Design review of an antibody Fv against a Clostridium DUF2922 protein

A lysine at the end of a helix was the most distinctive residue of this site on the DUF2922 domain-containing protein from Clostridium. It lay between a largely hydrophobic helix face and a loop of mixed nonpolar, polar and acidic residues.

Target sequence: MEYTLAMNFLTESGLKTTLSVSGVKTSLTKDEVNALMDIVISKNIFETNSGDLVKKAGAQLTQRQVTKFDVA

Starting design: VH: EVQLVESGGGLIQPGGSLRLSCSASEFTPNILAETWVRQAPGKGLEWVSIIIIVGLIFYADSVKGRFSISRDDSRNTLYLQMNSLRAEDTAVYYCARDEDYGPDPPYGFRFQIWGQGTMVTVSS VL: QSALTQPPSASGSPGQSVTISCTGTRSDDRISRYASWYQQHPGKAPKLIISESSKRPSGVPARFSGSKSGNRASLTVSGLQTEDEADYYCSSSVRGRPVQVFGTGTKVTVL

The predicted pose of the binder on its target:
């Protein structure tokens, strides 16, 4: 199983952008996601074509499971 | 007061592996980030890797794919697994910590807590 | 491929002032936002002496001051003392590199 955290932000110009991190722990809480997104903004650590990330605009954790069928 | 102590350095041949440890003297809540910084003999400081809360991890390009940072919360210890070592990896390796992000997060990292360093020598 | 350039050395007599510059060399460096300064005595770990361009952590003497203008940060050591003889590194980040970048370092000698 693989877990992906998608974090949505607003840029300085008002456009939405998404940062995704794969392989995150399965037990992420809302408080941990909030804290991470606050750090991303306050530390100014990601570059975009439309400016810095300035506001949080949502987040989602996605679990992907693949079941293979042997149909021979 | 939190103290950081690095260990695991030593002499190793090129292509070899080492694991560095950084043990903290006490548990602290609100660890913002932990980082490895290295310094080759007679040279300046070079950032190596960082782990930010919830496991957000970044590497310097020079070590990406060869080094792996991790944390064991139960042992209060930060690790740096170093594989495929090269002569240019020869350095003193420091761990450092940025604690407490308060209600008004600071701009930029503020690494106030450092270990004493552990020497890694990669030589034939 | 240094992103932050410092003079390799600086010197002053006791009681004088020394100013060290730190200049961003990439169009996307973040030194224009904030800079930090670290002091390192021989054989010792670095010590944070300036954060957020101009703030002194608790226990750092007032004779250390920092400032920033554009892509340049400056550290001034006034009232220079013999224990200020050390290496000094600025630090910031660059856009697209969400990590710490250190300057090339400046050796301060007290004459």
């Amino acid at each position: 199983m693989e877990y992906t955290l998608a974090m949505n932000f607003l840029t300085e110009s008002g456009l939405k952008t998404t940062l995704s991190v794969s392989g995150v722990k399965t037990s992420l809480t809302k408080d941990e996601v909030n804290a991470l997104m606050d750090i991303v903004i306050s530390k100014n650590i990601f570059e975009t074509n439309s400016g810095d990330l300035v506001k949080k605009a949502g987040a989602q954790l996605t679990q992907r499971q693949v079941t293979k069928f042997d149909v021979a | 007061e939190v103290q950081l102590v690095e260990s695991g350095g030593g002499l190793i041949q090129p292509g070899g592996s080492l694991r560095l440890s950084c043990s903290a003297s006490e548990f602290t809540p609100n660890i913002l980030a932990e980082t490895w910084v290295r310094q080759a003999p007679g040279k300046g400081l070079e950032w190596v890797s960082i782990i930010i809360i919830v496991g957000l991890i970044f590497y310097a390009d020079s070590v990406k794919g060869r080094f792996s940072i991790s944390r064991d919360d139960s042992r209060n210890t930060l690790y740096l697994q170093m594989n495929s070592l090269r002569a240019e990896d020869t350095a003193v390796y420091y761990c450092a910590r940025d604690e407490d992000y308060g209600p008004d997060p600071p701009y930029g990292f503020r690494f106030q807590i450092w270990g004493q360093g552990t020497m890694v020598t990669v030589s034939s | 491929q240094s992103a932050l350039t410092q003079p390799p050395s600086a010197s002053g007599s006791p009681g004088q002032s020394v100013t060290i510059s730190c200049t961003g060399t990439r169009s996307d460096d973040r030194i224009s936002r904030y800079a930090s300064w670290y002091q390192q005595h021989p054989g010792k770990a670095p010590k944070l002496i300036i954060s957020e361009s101009s703030k002194r952590p608790s226990g750092v003497p007032a004779r250390f001051s920092g400032s920033k203008s554009g892509n340049r940060a400056s550290l001034t050591v006034s009232g220079l003392q013999t224990e200020d003889e050390a290496d000094y590194y600025c630090s910031s980040s660059v856009r697209g590199r969400p990590v710490q970048v250190f300057g090339t370092g400046t050796k301060v000698t007290v004459l």

Numbering is sequential along each chain. Binder residues carry VH or VL, and all others belong to the target. The structures and binding effects were all computed, and would need confirming by experiment.

At the start, Lys43 formed a salt bridge with VH Asp98 and lay against VH Leu32 and VH Phe109. CDR-H2 covered the hydrophobic patch around Leu36, while VL reached the loop at Glu47 and Asp52.

VH Ile53 to Pro with VH Tyr107 to Glu was a predicted wash. In CDR-H2, the isoleucine had rested on Ala35, Leu36 and Ile39, whereas proline only grazed the latter two. In CDR-H3, glutamate kept little of the tyrosine's contact with Ser42. The thinner contacts carried no evident cost, and the starting sequence remained the working design.

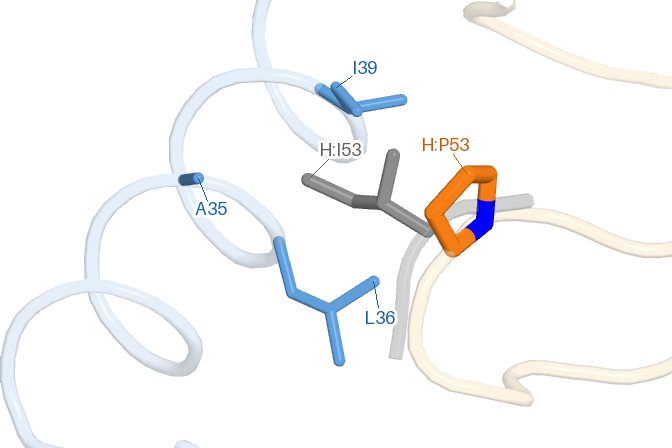
VH Ile53 to Pro beside Ala35, Leu36 and Ile39, with the old side chain gray, the new one orange and target residues blue. In every panel, a dashed line is a polar contact in that particular model; only those that persist from model to model count as bonds in the text.

What VL Arg95 to Tyr did to modelled binding was leave it about as it was. This CDR-L3 arginine had leaned on Glu47. Tyrosine extended that contact to Thr48 and Asn49, hydrogen bonding to the latter, but the wider footprint brought no advantage and was not kept.

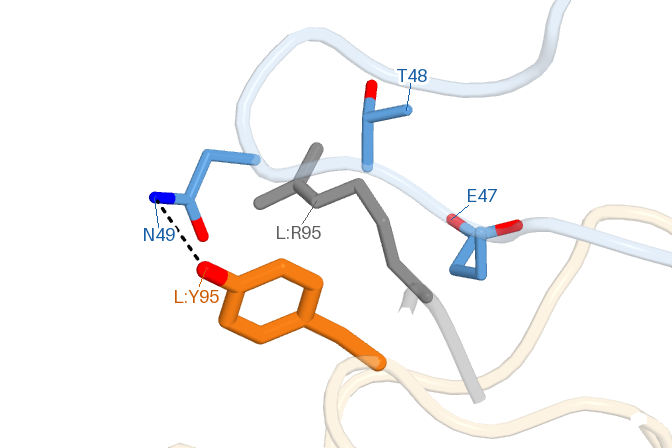
VL Arg95 to Tyr near Glu47, Thr48 and Asn49, with the old binder laid onto the new pose.

With VH Val54 to Asn and VH Arg110 to Glu, the binder was expected to bind worse. The valine had sat against Leu28, Glu32 and Leu36, while the arginine only skirted Lys43. The mutant could not be placed reliably and was dropped. A polar amide may suit that leucine-lined surface poorly, though neither substitution was tested alone.

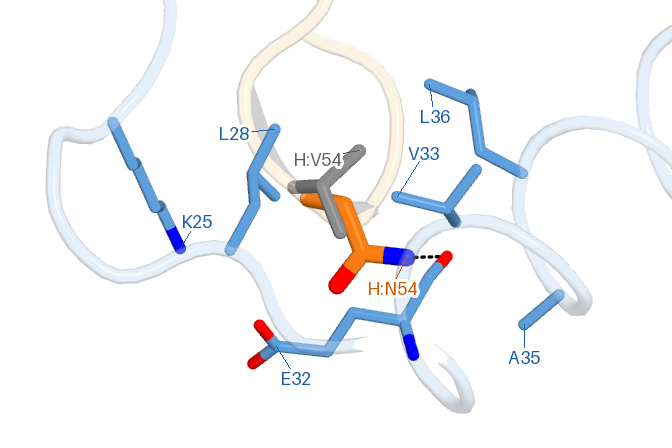
VH Val54 to Asn among Leu28, Glu32, Leu36 and their neighbours.

VL Arg33 to Ser with VL Arg95 to Pro was a predicted impairment and was set aside. The first arginine, in CDR-L1, had paired with Asp52, and the second had met Glu47. No dependable complex emerged. Removing positive charge opposite an acidic loop was one plausible cause, and proline's constraint on CDR-L3 another.

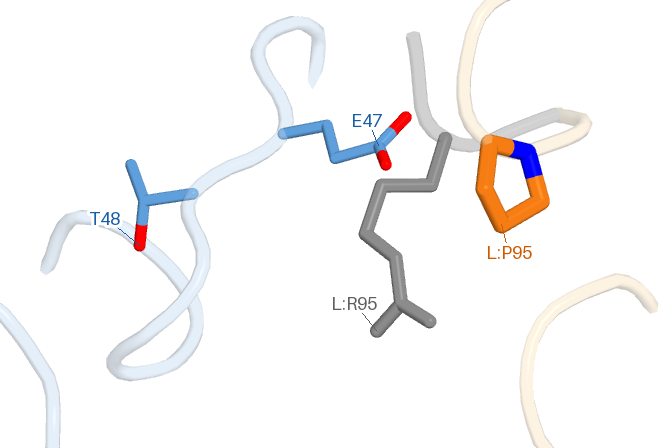
VL Arg95 to Pro near Glu47 and Thr48, with the mutant laid onto the earlier design's pose.

The computed effect of VH Tyr107 to Arg with VL Arg30 to Gly was to leave binding much the same. Where tyrosine had rested on Ser42, arginine hydrogen bonded to its backbone and touched Asn44. VL position 30 made no lasting contact either way. VL Tyr34 gained a hydrogen bond to Asn44, but VH Phe109 lost Lys43, so gains and losses may have cancelled. The working design stood.

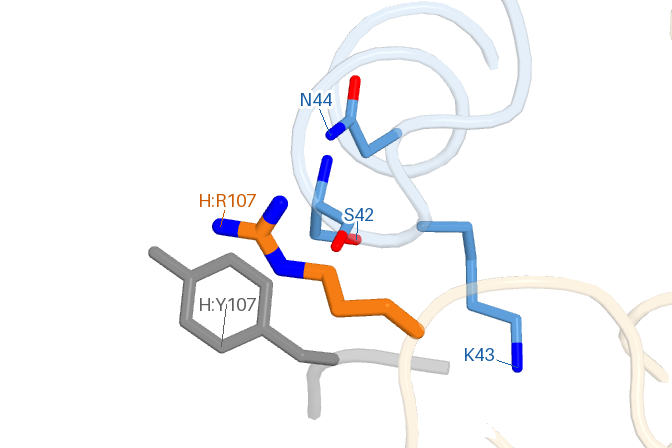
VH Tyr107 to Arg beside Ser42, Lys43 and Asn44.

Given VH Ile52 to Leu and VH Phe58 to Leu, the binder was predicted to bind better. VH Ile52 had only brushed Ile39 and Ile45, and its replacement settled against Ile45. VH Leu58 kept the ring's contacts with Ile45 and Phe46, and VH Val54 now reached Val24. CDR-H2 apparently fitted the hydrophobic patch more closely, although the credit could not be divided. Both substitutions entered the working design.

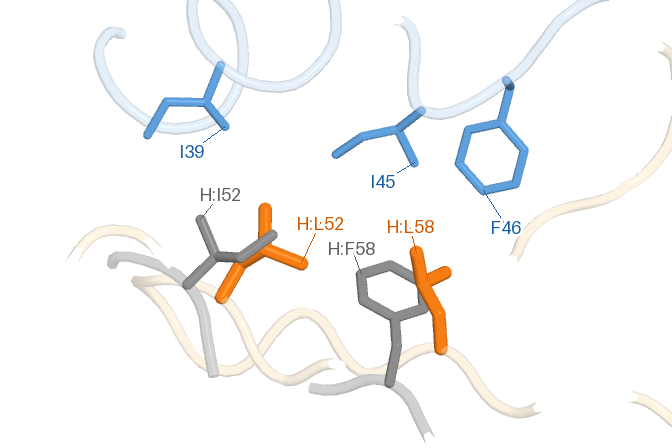
VH Ile52 to Leu and VH Phe58 to Leu with Ile39, Ile45 and Phe46.

VH Ile53 to Pro, alone on this background, was a predicted improvement and was kept. Proline gave up Ala35 and Leu36 but held Ile39, which VH Leu52 now also met. Since the substituted residue touched less, the benefit may have come from shaping the loop. Its earlier neutral showing could have reflected either the accompanying glutamate or its different CDR-H2 neighbours.

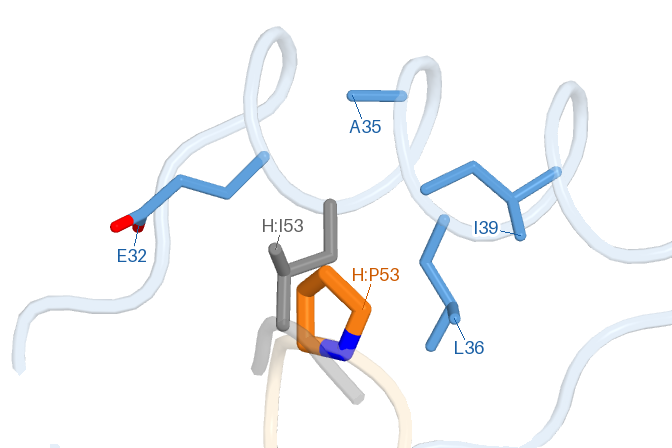
VH Ile53 to Pro facing Glu32, Ala35, Leu36 and Ile39.

What VH Phe109 to Gln with VL Ser93 to Tyr did to predicted binding was weaken it greatly. The phenylalanine had lain on Lys43 and Ile45, and the CDR-L3 serine had hydrogen bonded to the Asn44 backbone. The mutant had no trustworthy placement and was discarded. Loss of the nonpolar ring, crowding by the new tyrosine, or both could have been responsible.

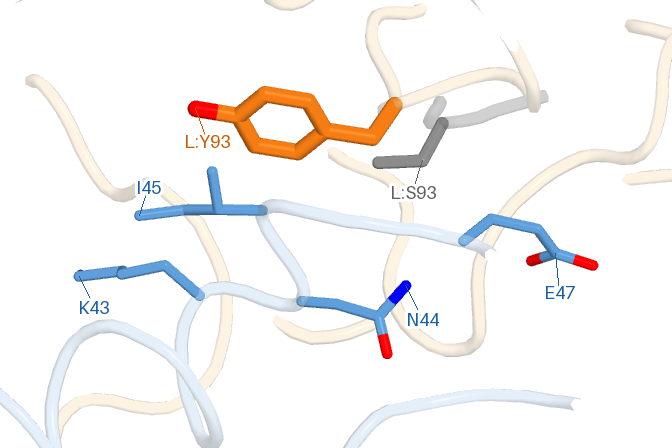
VL Ser93 to Tyr near Lys43, Asn44, Ile45 and Glu47.

With VL Arg33 to Lys and VL Pro98 to Gly, the binder was expected to bind better. The arginine had by now shifted its salt bridge to Glu12, whereas lysine paired with Asp52 and lay along Asn44. VL position 98 had no stable contact before or after, and VL Ser93 lost its backbone hydrogen bond. Lysine may have placed the charge more suitably, but a more flexible CDR-L3 could also have helped. Both were carried forward.

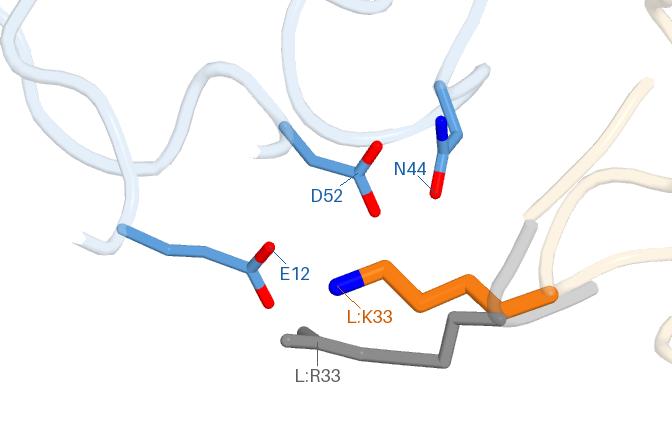
VL Arg33 to Lys with Glu12, Asn44 and Asp52.

VH Pro106 to Ser with VH Tyr107 to Leu was a probable wash in the model and was not adopted. The proline's backbone had hydrogen bonded to Ser42 and Lys43, which serine scarcely reached, while leucine preserved the contact with Ser42. VH Arg110 no longer sat close to Lys43, and relief of that repulsion perhaps offset the lost bonds.

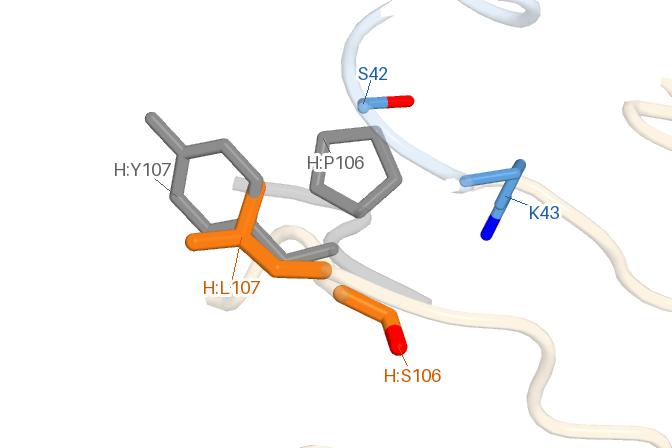
VH Pro106 to Ser and VH Tyr107 to Leu beside Ser42 and Lys43.

The computed effect of VH Leu56 to Ala with VH Phe109 to Tyr was to weaken binding sharply. The leucine had covered Val21 and Leu36, and the phenylalanine Lys43 and Ile45. The mutant yielded no reliable complex and was dropped. Alanine was probably too short to fill the leucine's place, and tyrosine may have buried a hydroxyl, but their effects were not separated.

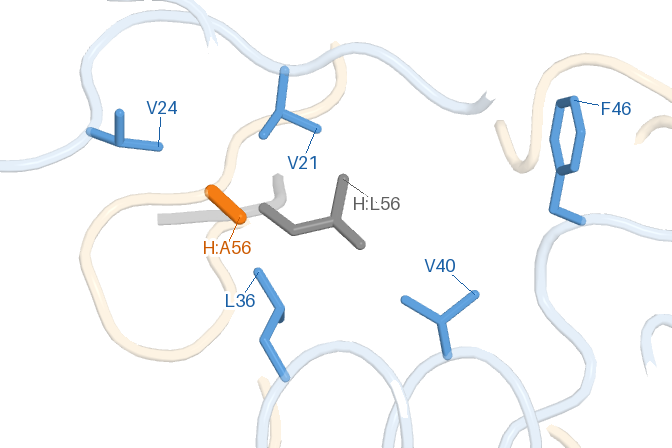
VH Leu56 to Ala among Val21, Val24, Leu36, Val40 and Phe46.

Given VH Leu52 to Ile and VH Tyr107 to Leu, the binder was predicted to bind far worse. Both positions kept their partners, Leu36 and Ile39 for the first and Ser42 for the second. However, VH Pro53 lost Ile39, and VH Val54 lost Val24 and Leu36. Because VH Leu107 had been tolerated in another pairing, the likelier cause was isoleucine's branching near the backbone disturbing CDR-H2. Neither was kept.

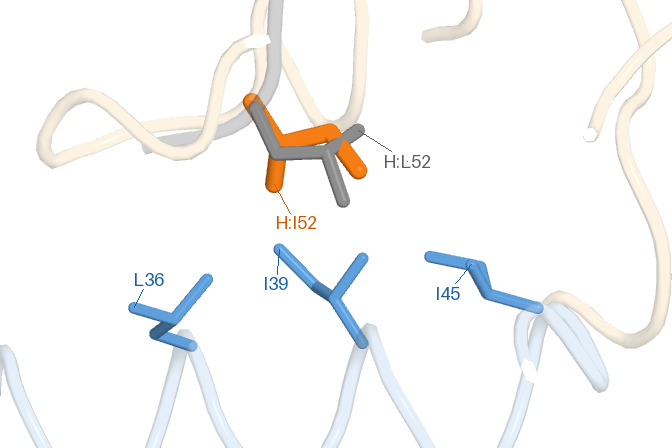
VH Leu52 to Ile beside Leu36, Ile39 and Ile45.

VH Pro53 to Leu was a large predicted impairment. Leucine exchanged Ile39 for Ala35 and Leu36, while VH Leu32 lost Lys43 and VL Arg95 lost a hydrogen bond to Asn49. Such distant losses suggested that the bulkier, less constrained residue altered how the whole Fv sat. Proline stayed.

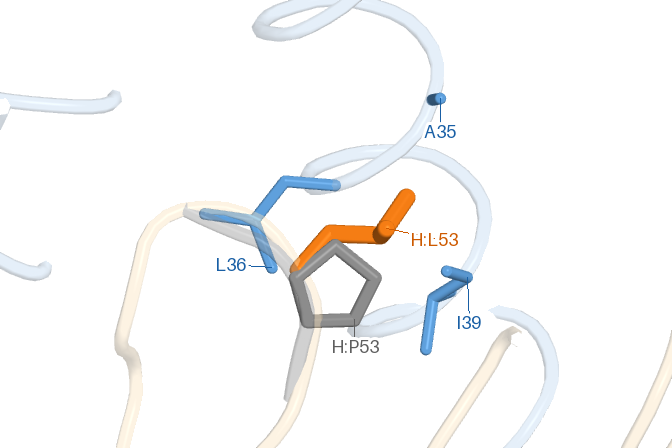
VH Pro53 to Leu facing Ala35, Leu36 and Ile39.

What VH Tyr107 to Ile did to modelled binding was weaken it. Tyrosine had rested on Ser42, but isoleucine only skimmed Ser42, Lys43 and Asn44. VH Pro106 lost its hydrogen bond to Lys43, and VL Lys33 and VL Tyr34 left Asn44. New salt bridges from VL Arg30 to Glu47 and Asp52 apparently failed to compensate, and tyrosine was retained.

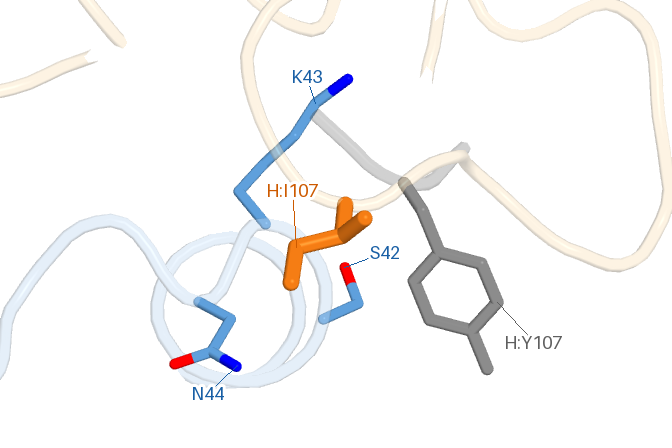
VH Tyr107 to Ile near Ser42, Lys43 and Asn44, with the old binder laid onto the new pose.

With VL Ser93 to Ala, the binder was expected to bind about equally well. Serine had been in only marginal contact with Asn44, Ile45 and Glu47, and alanine settled on Ile45. The hydroxyl seemed dispensable, and the working design was left unchanged.

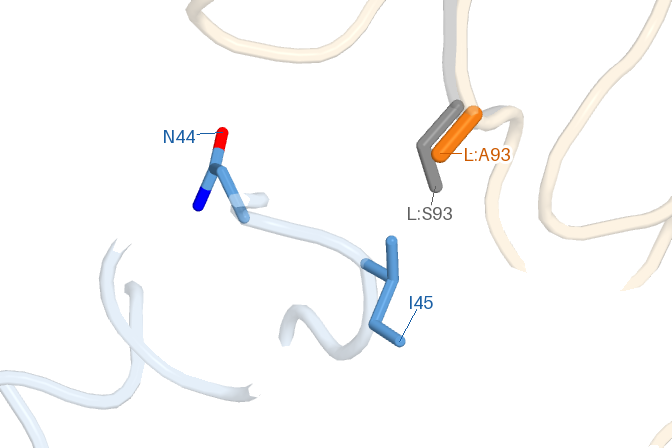
VL Ser93 to Ala beside Asn44 and Ile45.

The best design combined VH Ile52 to Leu, VH Ile53 to Pro, VH Phe58 to Leu, VL Arg33 to Lys and VL Pro98 to Gly. It was predicted to bind far better than the start, with a confidently modelled interface.

Final design: VH: EVQLVESGGGLIQPGGSLRLSCSASEFTPNILAETWVRQAPGKGLEWVSIILPVGLILYADSVKGRFSISRDDSRNTLYLQMNSLRAEDTAVYYCARDEDYGPDPPYGFRFQIWGQGTMVTVSS VL: QSALTQPPSASGSPGQSVTISCTGTRSDDRISKYASWYQQHPGKAPKLIISESSKRPSGVPARFSGSKSGNRASLTVSGLQTEDEADYYCSSSVRGRGVQVFGTGTKVTVL

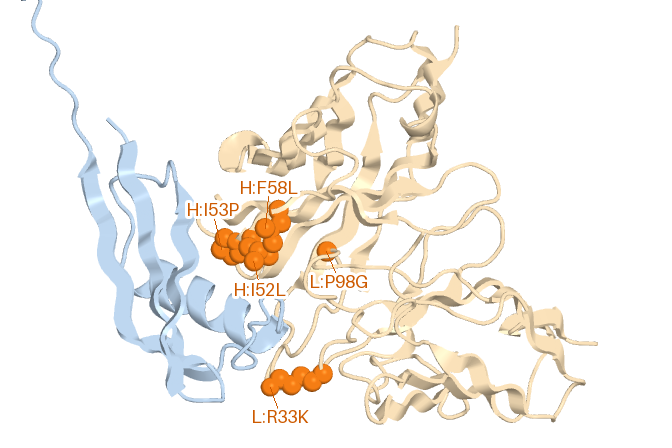
The final complex, with the target pale blue, the binder pale orange and side chains that differ from the start as orange spheres.

The predictions favored a nonpolar, closely fitted CDR-H2 over the patch around Leu36, Ile39 and Phe46, made of VH Leu52, VH Pro53, VH Val54, VH Leu56 and VH Leu58. Around Lys43, the best design kept the acidic VH Asp98, the ring of VH Phe109, and backbone hydrogen bonds from VH Pro106 and VH Gly108. Opposite the acidic loop, the predictions favored positive charge from VL Lys33, introduced alongside VL Gly98, while VL position 95 accepted arginine or tyrosine and VL position 93 serine or alanine.

The clearest things to avoid were leucine at VH position 53 and isoleucine at the otherwise fairly tolerant VH position 107. Paired substitutions also cautioned against restoring VH Ile52, making VH Val54 or VH Phe109 more polar, shortening VH Leu56, putting a bulky ring at VL position 93, or removing both positive charges at VL positions 33 and 95. Added contacts alone did not reliably improve predicted binding, and side-chain shape appeared to matter more.